Redesigning a minibinder against UPF0235 protein A2Z13_02755

This site on the bacterial UPF0235 protein A2Z13_02755 poses a problem of mixed chemistry. Its strands and loops place small hydrophobic side chains among arginines and acidic residues, so a helical binder must cover nonpolar patches without leaving buried charges unpaired.

The target sequence is: MTGTSAAFSVRVLPRSAREEVAGIAGDAVRIRLKAPAVENRANEALVRFLSRALGVPCGQVELLAGQRTRHKVVRIHGMSREEIFRRLGLEQPPDQAASLR

The starting 85-residue minibinder is: SSSEEEEREFESLMNENGFLLDDAFDVLKGEPPESGMSREELARELRSLIRMFRRKIERASGEFKGIYKFYLAVAQEALRKLENQ

The predicted pose of the binder on its target:
């Protein structure tokens, strides 16, 4: 699926009461997970959460980076970035730097 | 292929600098870095990281260029906050 995949940054908000999309900061999607942000359980929970939220098989959710850190980069196969953000209920920010301020 | 090489380079770079980027996010939130790195050490590391991201952006393909630009902005804003304290 070389023509239709998209990567985006995720910031994990750990130890939450429920798992949910918590908005966007800059180009990073904030996702609440019950697990700590930096464990293998957190990585597995993130993949399952995105699979359910986007309606794709877990095998189409790829963790590219951040296996041991709170910020992570995820690729979704078979879906454009615009569609990903739409399904997550997010608007793409017009300026990454402005969002950080 | 060259696309696969770029992806491996991206993954390696993010893994090598992941904790530094976490520290940068801590600074942006007004929180002390979890690593315990001093303000001066972190500023030095962020300057090096900024130079590296600028180089990667010059040659990056579309999928990774936007992500490099995002992390460049994170590092730049964190550095600005450190320098204004």
């Amino acid at each position: 699926m070389t023509g239709t995949s998209a990567a985006f940054s995720v910031r994990v908000l750990p130890r939450s009461a429920r798992e949910e999309v918590a908005g966007i900061a800059g180009d990073a999607v904030r996702i609440r997970l019950k697990a700590p942000a930096v464990e293998n359980r957190a990585n597995e929970a993130l993949v399952r959460f995105l699979s359910r939220a986007l309606g794709v098989p877990c095998g189409q959710v790829e963790l590219l980076a951040g296996q041991r850190t709170r910020h992570k980069v995820v690729r979704i196969h078979g879906m454009s970035r615009e569609e990903i953000f739409r399904r997550l209920g997010l608007e793409q920010p017009p300026d990454q730097a402005a969002s950080l301020r | 292929s060259s696309s696969e090489e770029e992806e491996r380079e991206f993954e390696s770079l993010m893994n090598e600098n992941g904790f530094l980027l976490d520290d940068a996010f801590d600074v942006l939130k007004g929180e002390p870095p979890e690593s315990g790195m001093s303000r001066e050490e972190l500023a030095r590391e962020l300057r090096s990281l900024i130079r590296m991201f600028r180089r990667k952006i010059e040659r990056a393909s579309g999928e990774f260029k936007g992500i490099y630009k995002f992390y460049l902005a994170v590092a730049q804003e964190a550095l600005r906050k450190l320098e204004n304290q």

All structures and binding effects here are computed, not measured, and may be mistaken. Each step is made from, and compared with, the best design so far, called the reference. Replacements are always in the binder.

1. D22→S + F25→Y changes helix 1, where D22 forms a salt bridge with target R70 and hydrogen bonds to R70 and H71, and F25 lies against target R11 and H71. The pair is far inferior by the score. No reliable pose emerges, and the two effects cannot be separated.

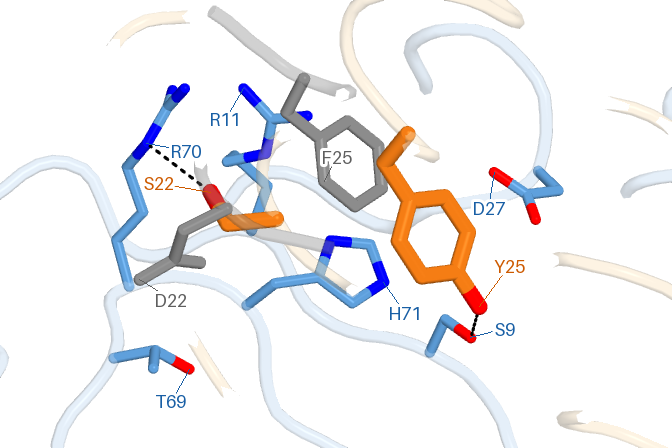
D22→S and F25→Y appear near target R11, R70 and H71, with old side chains gray, new ones orange and target residues blue. Here and below, any dashes link polar atoms that lie close in one sampled model; the description keeps to bonds found in a majority of the models.

2. E6→N + F25→Y combines the same ring replacement with one at E6, a helix 1 residue without a steady partner. This is predicted to be damaging. The binder's placement is uncertain, so contacts offer no explanation.

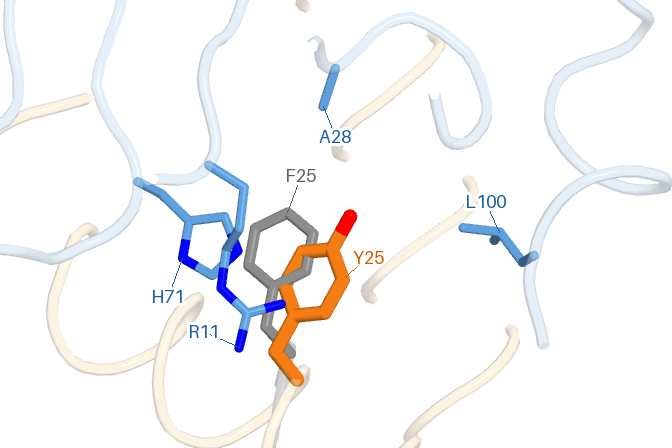
F25→Y is shown with target R11, A28 and H71.

3. D22→S + I67→L removes the acid facing target R70 and reshapes a helix 3 residue resting on target A7 and V73. The variant is far inferior by the score. It has no dependable pose, and the resemblance to step 1 casts suspicion on losing D22 in this setting.

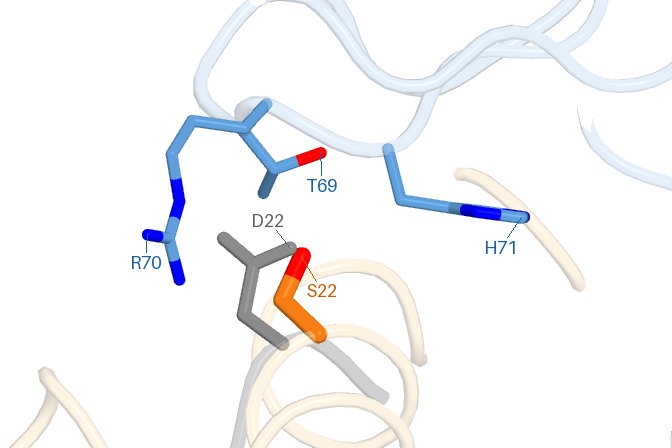
D22→S is shown beside target T69, R70 and H71.

4. F19→L + E34→D alters a helix 1 ring touching target T69 and a loop acid that grazes target R70. The prediction is that this is very damaging. The complex is poorly defined; leucine may cover the target loop less well, but neither replacement is isolated.

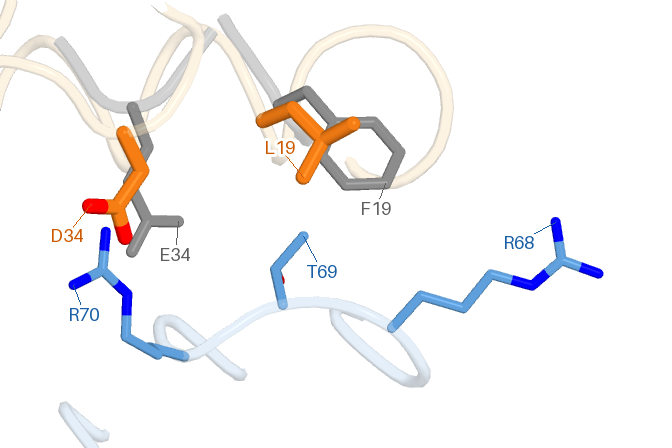
F19→L and E34→D appear with target R68, T69 and R70.

5. E11→V + F25→Y replaces a helix 1 acid close to target E62, along with the ring on target R11 and H71. The result is superior by the score and becomes the reference. Y25 keeps the ring's partners, while binder V11, E7 and F64 now meet target L64. Valine plausibly helps by exchanging charge repulsion for hydrophobic contact, though tyrosine may contribute too.

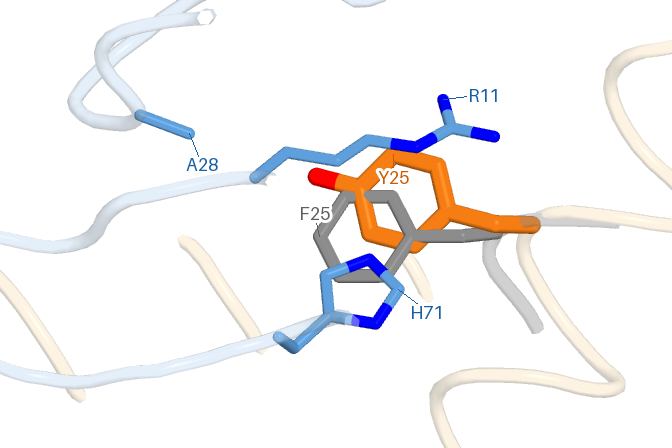
F25→Y is drawn among target R11, A28 and H71.

6. D22→S alone removes the carboxylate that still bonds to target R70 and H71. It is predicted to be very damaging. No convincing pose remains, suggesting that this reference relies on aspartate to hold the target loop.

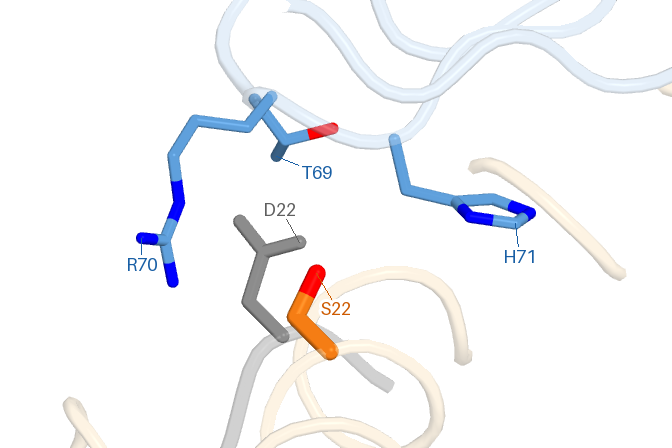
Target T69, R70 and H71 are drawn around D22→S.

7. E7→I + E34→D changes a helix 1 acid that touches target L64 and pairs with R75, plus the loop acid near target R70. By the score, it is inferior. The binder shifts: I7 only brushes its partners, and although D34 bridges to target R70, binder D22 loses a backbone hydrogen bond there. The new pairing may not repay the disturbed fit.

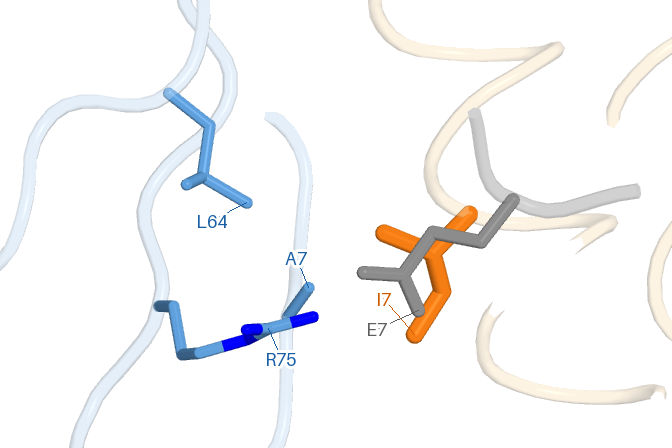
E7→I appears near target L64 and R75, with the old binder laid onto the new pose.

8. F19→I + K29→Y replaces the ring on target R68 and T69 and a helix 1 lysine near the like-charged target R11. This variant is far inferior by the score and cannot be placed reliably. Together with step 4, it hints that position 19 needs its broad ring.

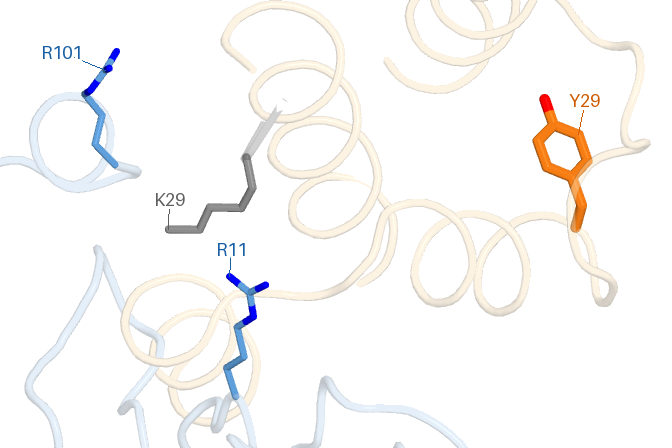
K29→Y appears near target R11 and R101, with the variant laid onto the earlier pose.

9. E58→R + F70→Q changes a helix 2 residue with no steady target contact and a helix 3 ring covering target S9, G26, D27, A28 and L100. The pair is predicted to be advantageous, and both are kept. Q70 touches only target D27. Binder D22 and D26 gain salt bridges to target R11, while D22 gives up some hydrogen bonding to R70 and H71. An amide may suit the acidic D27 better than a ring does, though R58 could act indirectly.

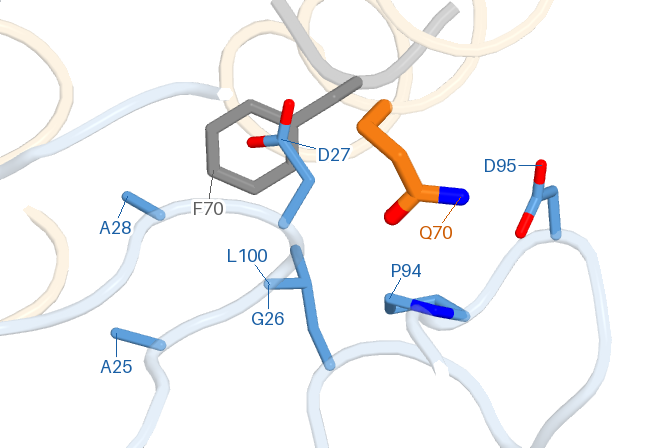
F70→Q is shown with target G26, D27, A28 and L100.

10. D22→S removes an acid that now pairs with both target R11 and R70. The replacement is superior by the score and enters the reference. S22 hydrogen bonds to target R11, including through the backbone. The reversal from step 6 may arise because binder D26 now serves both arginines, making D22 dispensable. A replacement's value depends on its surroundings.

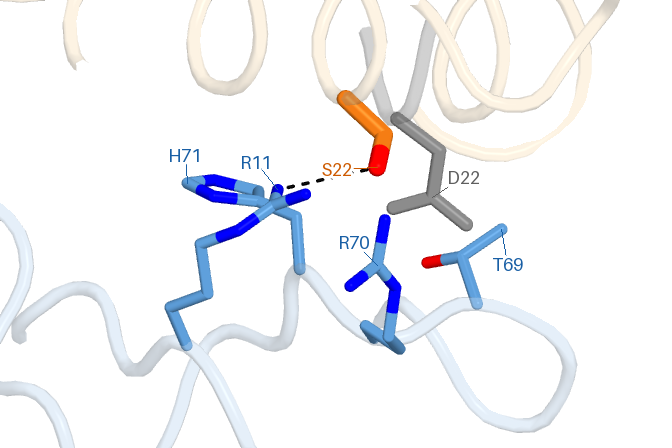
D22→S is shown with target R11, T69, R70 and H71.

11. L21→I + E63→I alters a helix 1 leucine on target H71 and a helix 3 acid bonded to target R75 and the A7 backbone. It is predicted to be very damaging. I21 still meets H71 and I63 leans on R75, but isoleucine cannot make glutamate's polar bonds, which is a likely cost.

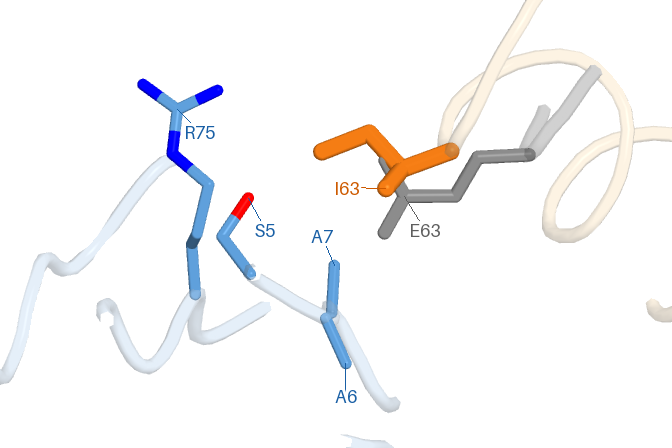
E63→I appears beside target A6, A7 and R75.

12. Y71→R + V74→L changes helix 3, where Y71 hydrogen bonds to target S9 and H71, and V74 skims target D27. The design is far inferior by the score. R71 keeps the S9 bond and pairs with D27, which L74 scarcely reaches, while binder Y25 loses its bond to D27. Arginine may disrupt its neighbors despite the added salt bridge.

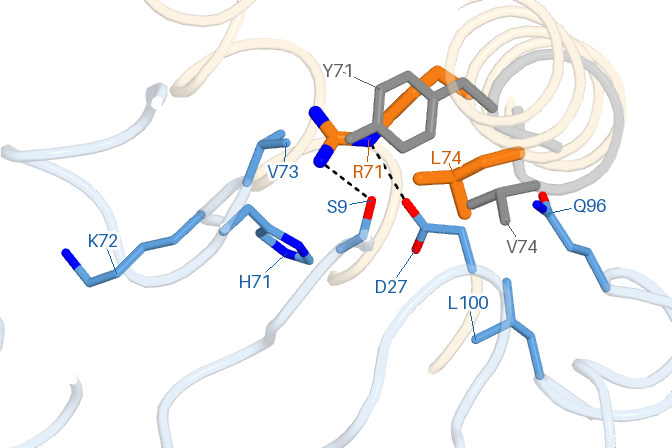
Y71→R and V74→L are drawn with target S9, D27 and H71.

13. K29→E + I67→L reverses a charge lying against target A25 and near R30, and reshapes the residue on target A7. Predicted to be advantageous, the pair is carried forward. E29 retains A25 and forms a salt bridge with target R11, whereas L67 makes only light contact. Turning repulsion into attraction is the likelier reason, although it is not tested alone.

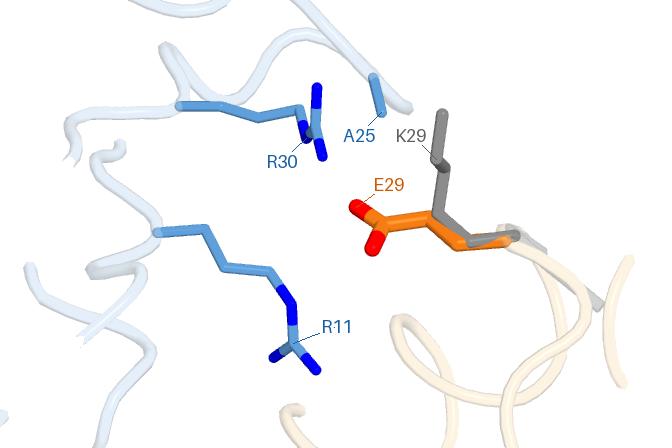
K29→E is shown among target R11, A25 and R30.

14. Y25→A removes a ring that contacts target R11, G26, A28 and H71 and hydrogen bonds to the G26 backbone. By the score, this is far inferior. The alanine reaches only R11, the pose moves, and binder L21 leaves target H71. The ring probably braces this part of the interface.

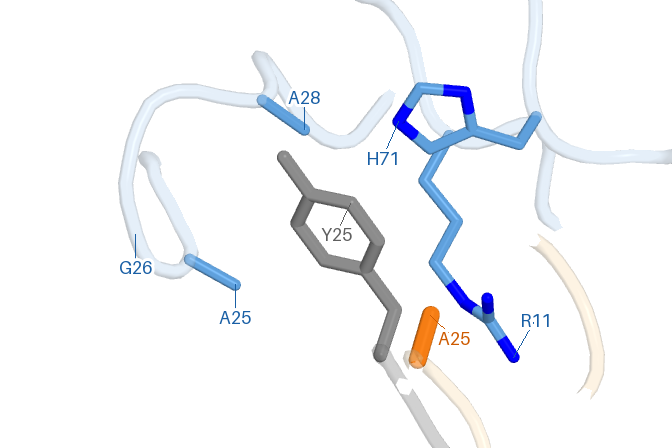
Y25→A appears with target R11, G26, A28 and H71.

15. Y71→I replaces the tyrosine bonded to target S9 and H71. It is predicted to be tolerated, ranking about level, and the reference stays. I71 touches the target only lightly, while binder M14 gains contact with target V73, and binder N15 with target A65 and G66. These gains may offset the lost hydrogen bonds.

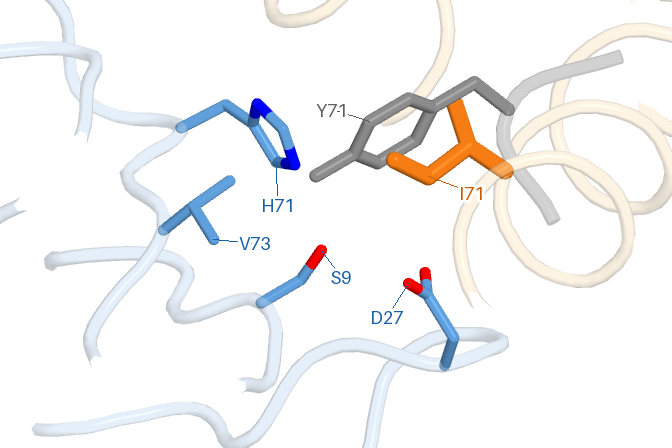
Y71→I is drawn near target S9, D27 and H71.

16. G18→F + L67→F enlarges a helix 1 glycine just reaching target T69 and a leucine grazing target A7, F8 and S9. The combination is predicted to be very damaging. Both rings make contacts, with F18 spreading over target A65, H71 and their neighbors, but binder L21 loses H71 and binder Y25 loses target G26. The added bulk may displace more useful interactions.

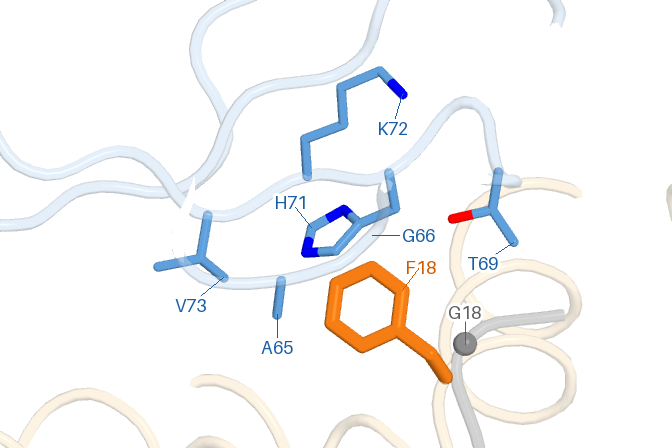
G18→F is shown against target A65, T69, H71 and V73.

17. E63→K + Y71→L replaces the acid bonded to target A7 and R75 and the tyrosine on target S9 and H71. The outcome is far inferior by the score. K63 has no steady partner, and L71 makes only glancing contact. Since isoleucine is tolerated at 71, the charge reversal near R75 is the more probable cause, consistent with step 11.

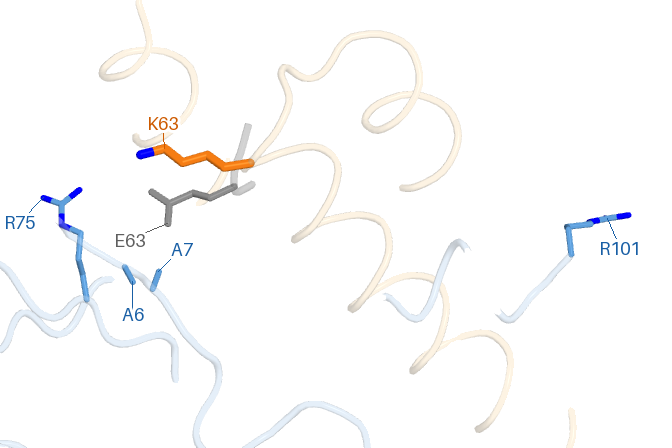
E63→K appears near target A6, A7 and R75.

The best design comes from step 13 and carries E11→V + D22→S + Y at position 25 (F25→Y) + K29→E + E58→R + I67→L + F70→Q. It is far superior to the start by the score, and its interface is predicted with confidence.

Its sequence is: SSSEEEEREFVSLMNENGFLLSDAYDVLEGEPPESGMSREELARELRSLIRMFRRKIRRASGEFKGLYKQYLAVAQEALRKLENQ

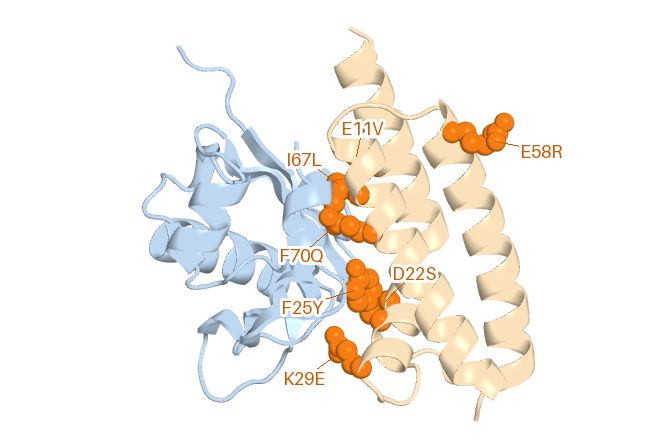
The whole final complex shows the target in pale blue, the binder in pale orange and the replaced side chains as orange spheres.

The predictions favor a binder whose helices 1 and 3 present acids to the target's arginines: E7 and E63 to R75, D26 to R11 and R70, and E29 to R11. They also favor aromatic rings at binder position 25 and probably 19, with nonpolar F10, V11, M14 and L21 covering target V73, L64, A65 and H71. In the binder, glutamine suits position 70, position 71 accepts tyrosine or isoleucine, and serine at 22 is favored only in a setting where D26 already engages both arginines. The changes to avoid appear to be placing like charges face to face, removing the acid at 63, stripping the ring from 25, and adding bulk at 18 and 67 together.